# A nanobody against immunity protein Imm1

The target was the immunity protein Imm1 from Chitinophaga, and the sequence used may represent just one domain of it.

Target sequence: MSIRTRLFSQINNEILSLEQVLHTIRAIRPEDVRYFNDGCFATLHHKLFITCKEQDPENISFRYDDNSGEAWFGVTKPNTSILTDAGDEYHVPLFSFVSREKAMQIITEFFNNPAQKPPSILWEPAEQFEWPYSL

The binder was a 118-residue nanobody, numbered sequentially along its chain rather than by an antibody scheme.

Starting design: QVQLQESGGGLVQAGGSLRLSCAASGTIFRLYSMGWYRQAPGKERELVAGIRTRGTTYYADSVKSRFTISRDNAKNTVYLQMNSLKPEDTAVYYCAAKHRFDLEEIYWGQGTQVTVSS

The two are predicted to dock like this:
């Protein structure tokens, strides 16, 4: 199973092992996410998107897109609808940021089974949130 | 498909100026964050300057106050005005584009060489 990876400005659409991806995540410095602060791990049918707060690789948010085109956001607090701007009007749930260590666990779970939303975090559908624009 | 073409590189003496341009095609330019990165031999590619879709700018500390990024959405072009150039600015300069909402891709140009002689 091949997982195509784009990660910040460091990795651009390469097929990488889980270990190569985790090495990059462990090594990320604030300057590495100063500008292009997002990424994508993709199979043909399932995608996991990663977004850091600008200059803050310790605060990481995830989106999961399933094979039907539905989008889901990882949350740390259920039943909320409030969003925050993670950069350039790309919004994520206010209560969605996890530590780098937790993010590496979520990425590992995706690499092990991309067809399943990573089970170590709660996932809520995009339509639950108060989007300032059309999805 | 976004295609990016840099121009404006060349050889310049220290203290001089250059203006880089990057023309974008194949997309709706106003939806893209644009940036300039550079890479010197043996070094990692680094951010030089960025400009978001709504005009917010970002600069590396090493070029702040000397370089100015701007964009012209009518011409689908981003610019980098480089003043007070130093030999340390010698590198290949790459234009980059990332869509505001579609996070799968960063598009990169082929690069343009800037060489600053002492």
């Amino acid at each position: 199973m091949s997982i195509r990876t784009r990660l910040f400005s460091q990795i651009n659409n390469e097929i990488l092992s889980l270990e190569q991806v985790l090495h990059t995540i462990r090594a990320i410095r604030p300057e590495d996410v100063r500008y292009f602060n997002d990424g994508c791990f993709a199979t043909l049918h399932h995608k996991l998107f990663i977004t850091c707060k600008e200059q803050d690789p310790e605060n990481i948010s995830f989106r999961y897109d399933d094979n039907s085109g539905e989008a889901w956001f990882g949350v740390t607090k259920p039943n909320t609808s409030i969003l925050t701007d993670a950069g350039d009007e790309y919004h994520v749930p206010l209560f969605s940021f996890v530590s780098r260590e937790k993010a590496m666990q979520i990425i590992t779970e995706f690499f092990n089974n991309p067809a399943q939303k990573p089970p170590s975090i709660l996932w809520e559908p995009a339509e639950q949130f108060e989007w300032p624009y059309s999805l | 498909q976004v295609q990016l073409q840099e121009s404006g590189g060349g050889l310049v003496q220290a203290g001089g100026s250059l203006r880089l341009s990057c023309a974008a095609s194949g997309t709706i330019f106003r939806l893209y964050s644009m940036g300039w990165y550079r890479q010197a031999p043996g070094k990692e590619r680094e951010l030089v300057a960025g400009i978001r879709t709504r005009g917010t700018t970002y600069y590396a500390d090493s070029v702040k106050s000397r370089f100015t990024i701007s964009r012209d959405n009518a011409k689908n072009t981003v610019y980098l005005q480089m003043n007070s150039l130093k030999p340390e600015d010698t590198a290949v300069y790459y234009c980059a584009a990332k869509h505001r909402f579609d996070l799968e891709e960063i598009y990169w140009g082929q690069g343009t060489q800037v060489t600053v002689s002492s």

The site spanned strands and loops of the target. Its loops presented the aromatic residues Y35 and F36 and the acidic pair D88 and E89, while its strands contributed R6, D38, C40, K47, F49 and Y90. The nanobody's CDR1 and CDR2 lay mainly against the loops, and CDR3 reached across to the strands.

However plausible, the structures and binding effects described here were all computed, never measured. Each variant was built on the running best and compared with it, and all swaps were in the binder.

## Around the target's Y35 and E89

Given R54F, the variant was expected to roughly equal the running best in binding the target. The CDR2 arginine had formed a salt bridge with target E89. Phenylalanine kept only the packing against that residue, and binder T53 and R100 lost some packing nearby. The charge pair seemed to contribute little, and R54 stayed.

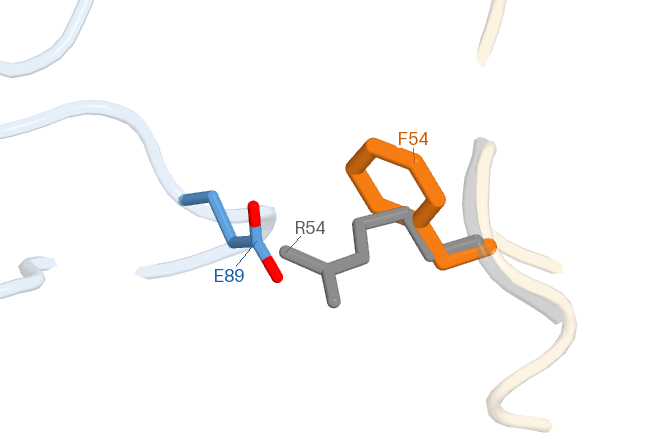
The R54F swap beside target E89, with the old side chain in gray, the new one in orange and target residues in blue, as in every close-up. The close-ups each come from a single predicted structure, whose polar contacts are dashed; the text counts only contacts that most of the models share.

On the prediction for F101I, binding became stronger. The CDR3 phenylalanine had rested against target Y133, whereas isoleucine touched both Y133 and Y90. A compact, branched side chain may have fitted between these aromatic residues more easily than a flat ring. This variant became the running best.

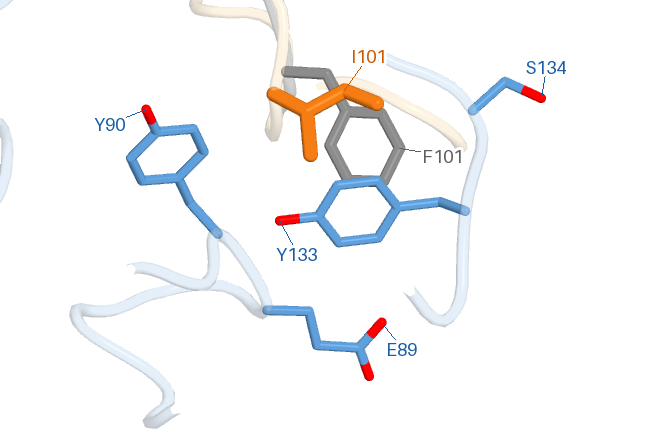
F101I with target E89, Y90, Y133 and S134.

With G50R in place, the running best was predicted to remain the better binder. The CDR2 glycine had only grazed target Y35, while arginine packed against it and hydrogen-bonded to its backbone. Binder residues 52 to 54 gained contacts with target E89, but binder M34 and I51 lost their backbone hydrogen bonds to Y35. The added bulk probably disturbed a close fit, and glycine was kept.

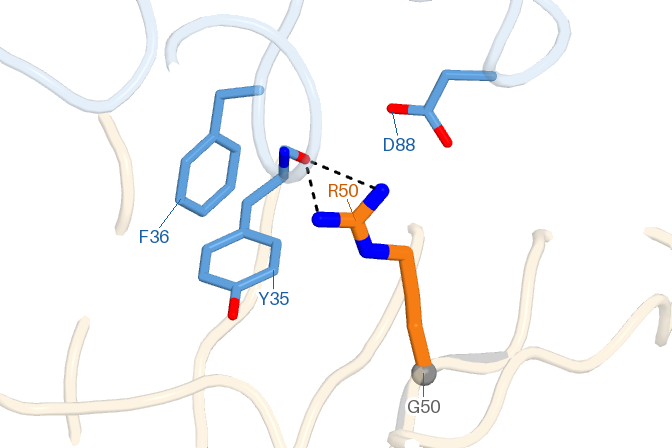
G50R with target Y35, F36 and D88, the old binder laid onto the new pose.

Where R54N was made, modelled affinity was about preserved. Asparagine gave up the salt bridge and hardly reached target E89. Since neither neutral replacement had mattered much, the charge at position 54 appeared dispensable. The running best was unchanged.

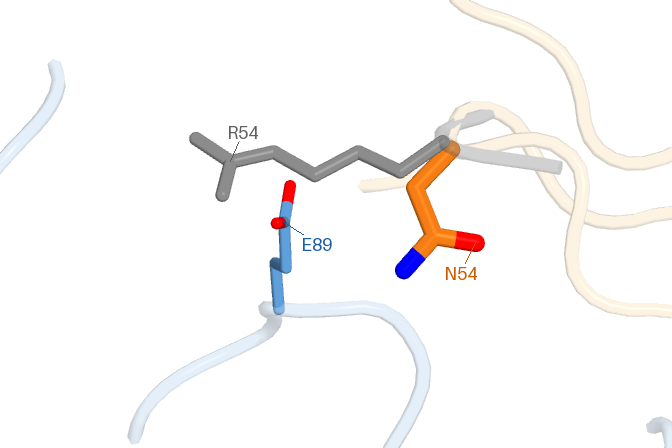
R54N beside target E89.

## The target's strands and their neighbouring loops

Binding was examined for the R52Y + E104T variant, and the computed result was a gain over the running best. In CDR2, tyrosine gave up the arginine's salt bridge to target E54 and its hydrogen bond to the Y35 backbone, but lay against target Y35, G87 and D88. In CDR3, threonine replaced a salt bridge to target K47 with a hydrogen bond and kept the backbone bond to target R6. Binder R100 also gained a hydrogen bond to the backbone of target E89. Neither swap could be credited alone, and both were carried forward.

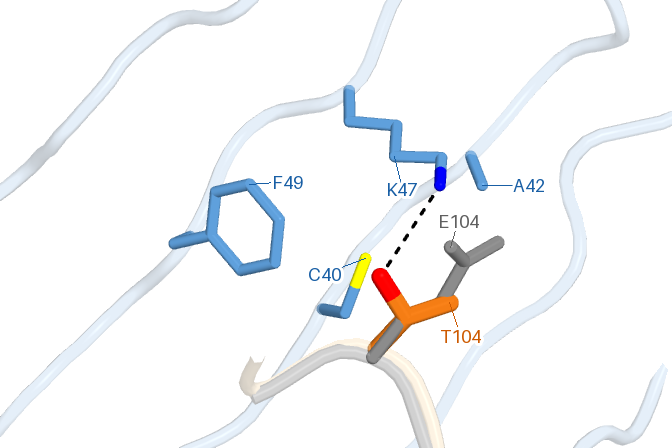
E104T with target C40, A42, K47 and F49.

Given I51Y + L103Y, the variant was expected to fall short of the running best. Position 51 in CDR2 kept its backbone hydrogen bond to target Y35. In CDR3, Y103 retained the leucine's packing on target D38, F49 and Y90, reached G39, and hydrogen-bonded to T51 and Y90. Meanwhile, binder R100 and T104 lost their hydrogen bonds to target E89 and R6, respectively. The cost could not be assigned to either swap, and both were dropped.

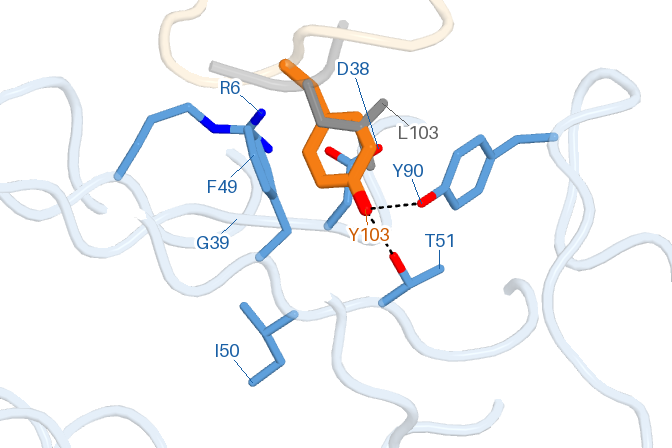
L103Y with target R6, D38, G39, F49, T51 and Y90.

On the prediction for S33N + I106F, binding became far weaker. S33 in CDR1 had hydrogen-bonded to target D88, and I106 in CDR3 had packed against target R6 and F36. With both enlarged, no reliable placement on the target emerged, so either could have been responsible. Neither was kept.

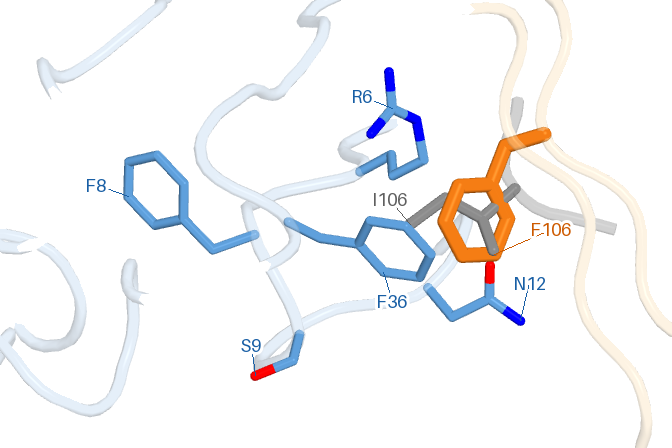
I106F with target R6, F8, S9, N12 and F36.

With I106L in place, the running best was predicted to be by far the better binder. Leucine has the same size as isoleucine but branches farther from the backbone, and this variant also lacked a convincing bound arrangement. That suggested that shape mattered beside target R6 and F36, beyond hydrophobicity alone. Isoleucine stayed.

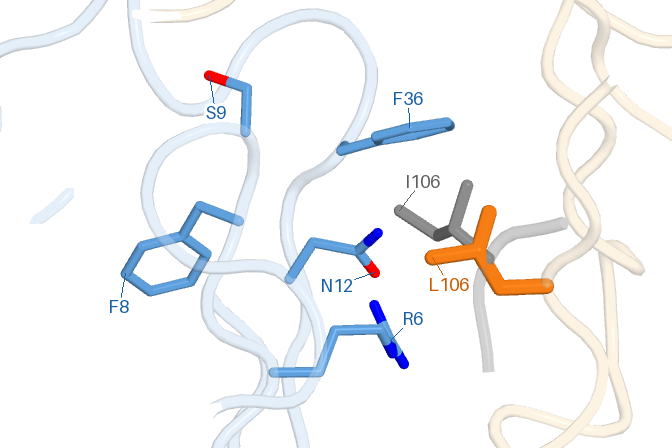
I106L with target R6, F8, S9, N12 and F36.

## Target D88 and the Y35 loop

Where R100V was made, modelled affinity fell steeply. The CDR3 arginine had lain against target D88 and hydrogen-bonded to the E89 backbone. Valine is short and has no side-chain donor, and the binder settled differently, with V100 against target W131. The arginine, which was kept, may have helped to fix the binder's orientation.

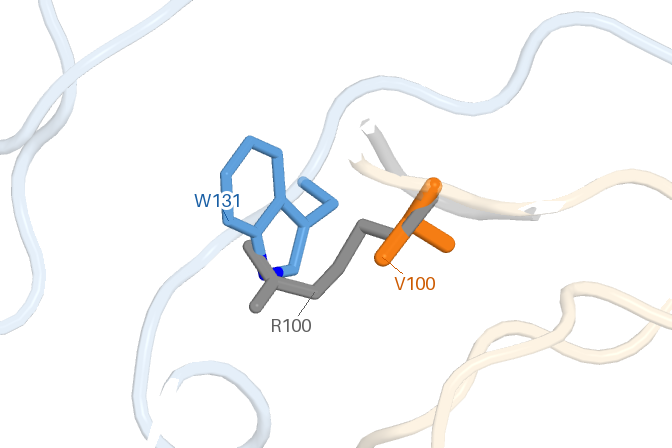
R100V with target W131, the old binder laid onto the new pose.

For G50P, the computed result was a loss in binding relative to the running best. Proline packed on target Y35 where glycine had scarcely touched it, and binder S33 gained contacts with Y35 too. However, S33 lost its hydrogen bond to target D88, and binder I51 lost its backbone bond to Y35. As with arginine, filling this space seemed to displace useful neighbours, so glycine remained.

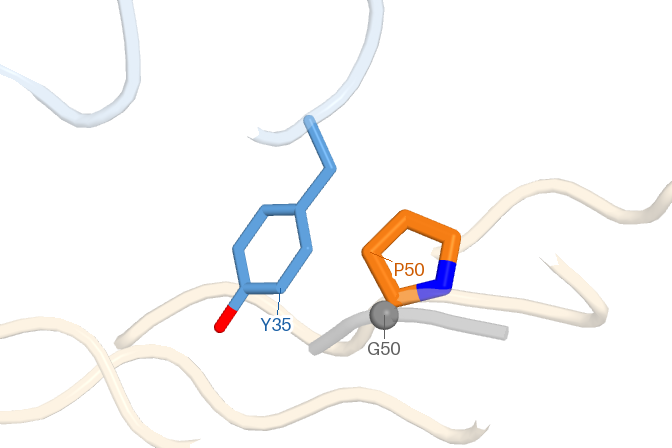
G50P beside target Y35.

Given R100D, the variant was expected to fall far short of the running best. It had no dependable pose and was set aside. Aspartate would have put a negative charge beside target D88 and E89 while removing the donor to the E89 backbone. Repulsion could have been only part of the explanation, since neutral valine had also fared badly.

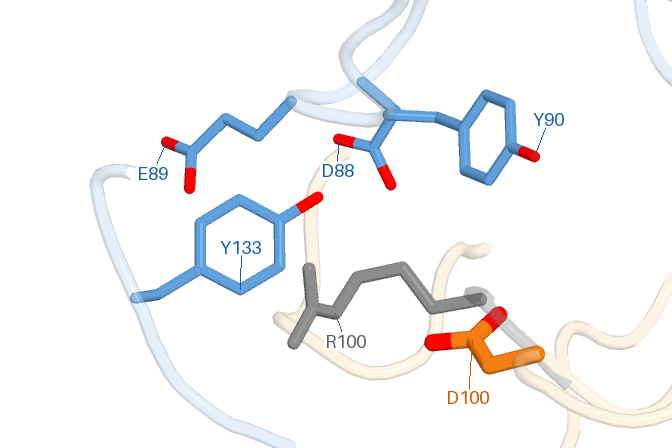
R100D with target D88, E89, Y90 and Y133.

On the prediction for S33G, binding became much weaker. Without the serine hydroxyl, the hydrogen bond to target D88 disappeared, and glycine merely brushed target Y35, F36 and D88. Binder R100 also lost its bond to the E89 backbone. This small polar side chain appeared to anchor the acidic loop, and it was retained.

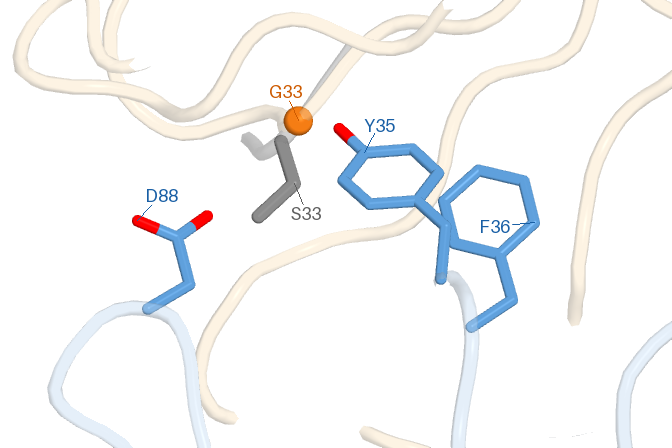
S33G with target Y35, F36 and D88.

## Along the binder's CDR3

With L103F in place, the running best was predicted to be outperformed. Phenylalanine kept the leucine's backbone hydrogen bond to target R6 and its packing on D38, F49 and Y90, and extended to G39. Binder D102 gained a salt bridge to target K47, and I106 gained a backbone bond to target N12. Binder T104 picked up packing on target C40 but lost its backbone bond to R6.

The ring probably filled this patch more fully, and the variant became the running best. Tyrosine had covered the same residues, so the earlier predicted loss might have come from its hydroxyl or from the accompanying I51Y.

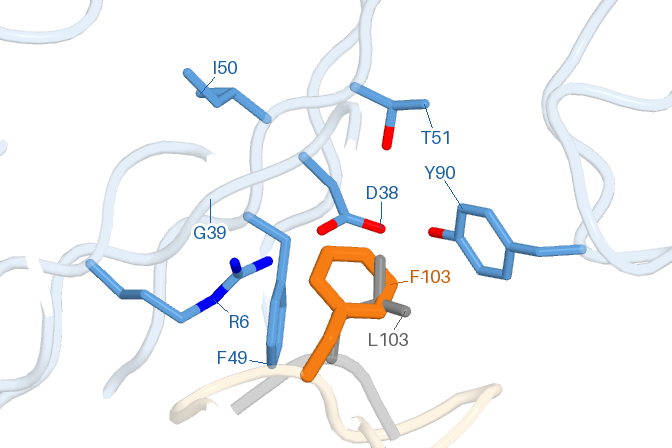
L103F with target R6, D38, G39, F49, T51 and Y90.

Where R100Y was made, modelled affinity dropped sharply, and the binder could not be placed with confidence. Despite its size and hydroxyl, tyrosine did not stand in for arginine at target D88 and E89. All three replacements pointed to a need for a long, positively charged donor, and R100 stayed.

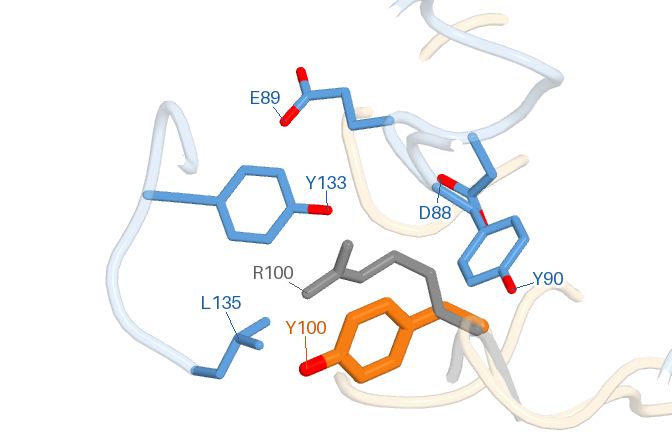
R100Y with target D88, E89, Y90, Y133 and L135, the variant laid onto the earlier design's pose.

For I106F on its own, the computed result was a large loss in binding relative to the running best. Isoleucine had packed on target R6 and F36 and made a backbone bond to N12, whereas the phenylalanine variant had no trustworthy pose and was dropped. This swap might therefore have been enough to explain the earlier result with S33N.

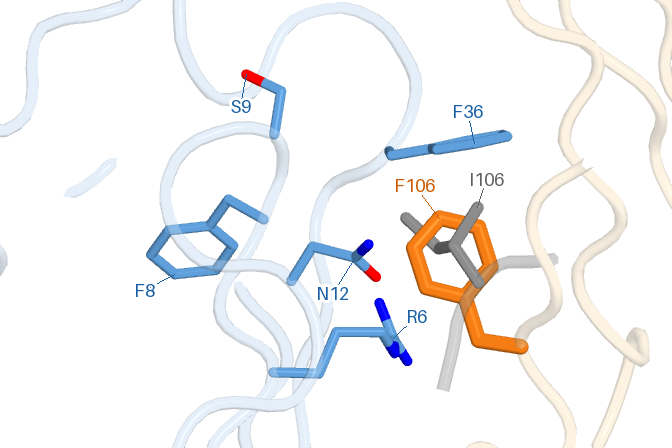
I106F with target R6, F8, S9, N12 and F36.

Given I106Y, the variant was expected to bind far less well than the running best. Tyrosine still packed on target R6 and F36 and added a hydrogen bond to R6, but the backbone bond to N12 was lost. Farther away, binder Y37, Y52 and T53 lost packing on target S9, G87 and D88, respectively. Together with leucine and phenylalanine, this suggested a spot closely matched to the shape of isoleucine, which was kept.

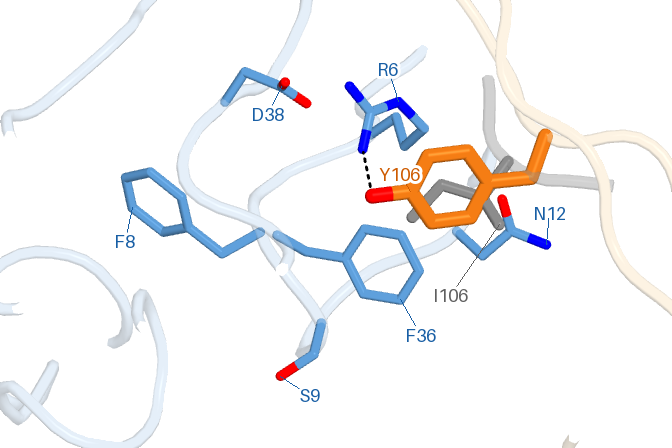
I106Y with target R6, F8, S9, N12, F36 and D38.

On the prediction for T104S, binding became weaker. Serine kept the packing on target C40 and also touched F49, but lost the hydrogen bond to K47. Threonine's extra methyl group may have held the hydroxyl toward the lysine, and threonine remained.

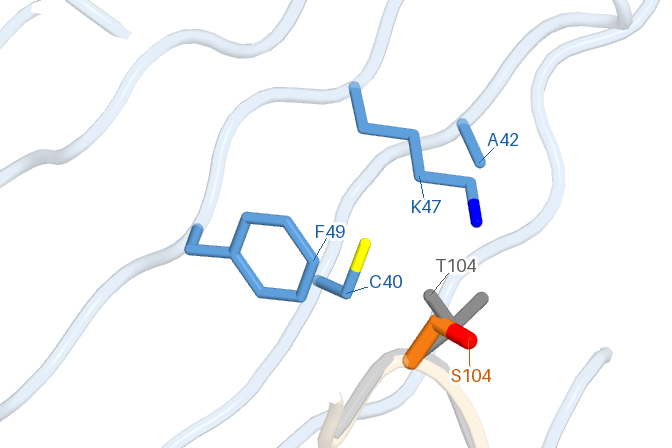
T104S with target C40, A42, K47 and F49.

## What the predictions favored at this site

The overall best design carried R52Y + F101I + L103F + E104T. It was predicted to bind far better than the starting design, with a confidently modelled interface.

Final design: QVQLQESGGGLVQAGGSLRLSCAASGTIFRLYSMGWYRQAPGKERELVAGIYTRGTTYYADSVKSRFTISRDNAKNTVYLQMNSLKPEDTAVYYCAAKHRIDFTEIYWGQGTQVTVSS

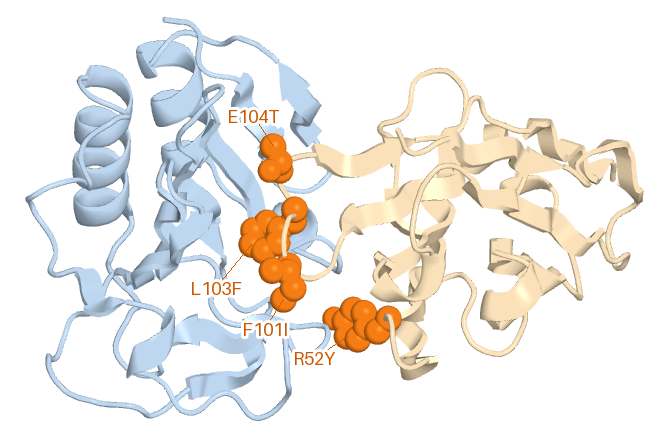
The whole final complex, with the target in pale blue, the binder in pale orange and the side chains that differ from the start as orange spheres.

At the target's acidic D88 and E89 loop, the predictions favored serine at binder position 33 and arginine at 100, both as hydrogen-bond donors. The charge at 54 appeared optional. Beside target Y35, they favored glycine at 50, which seemed to leave room for the backbone bonds from binder M34 and I51. Tyrosine suited 52, though it was tested only together with E104T.

In the rest of CDR3, they favored isoleucine at 106 against target R6 and F36, phenylalanine at 103 over target D38, G39, F49 and Y90, and threonine at 104 toward target K47. Isoleucine was preferred to phenylalanine at 101, although its partners shifted to target R63 and L135 in the final model, leaving the reason uncertain.

The swaps to avoid were those that removed the donor at 33, replaced the arginine at 100, crowded 50, changed the shape at 106 or trimmed 104 to serine. Extra contacts at a swapped residue often brought no predicted benefit when neighbouring hydrogen bonds were lost.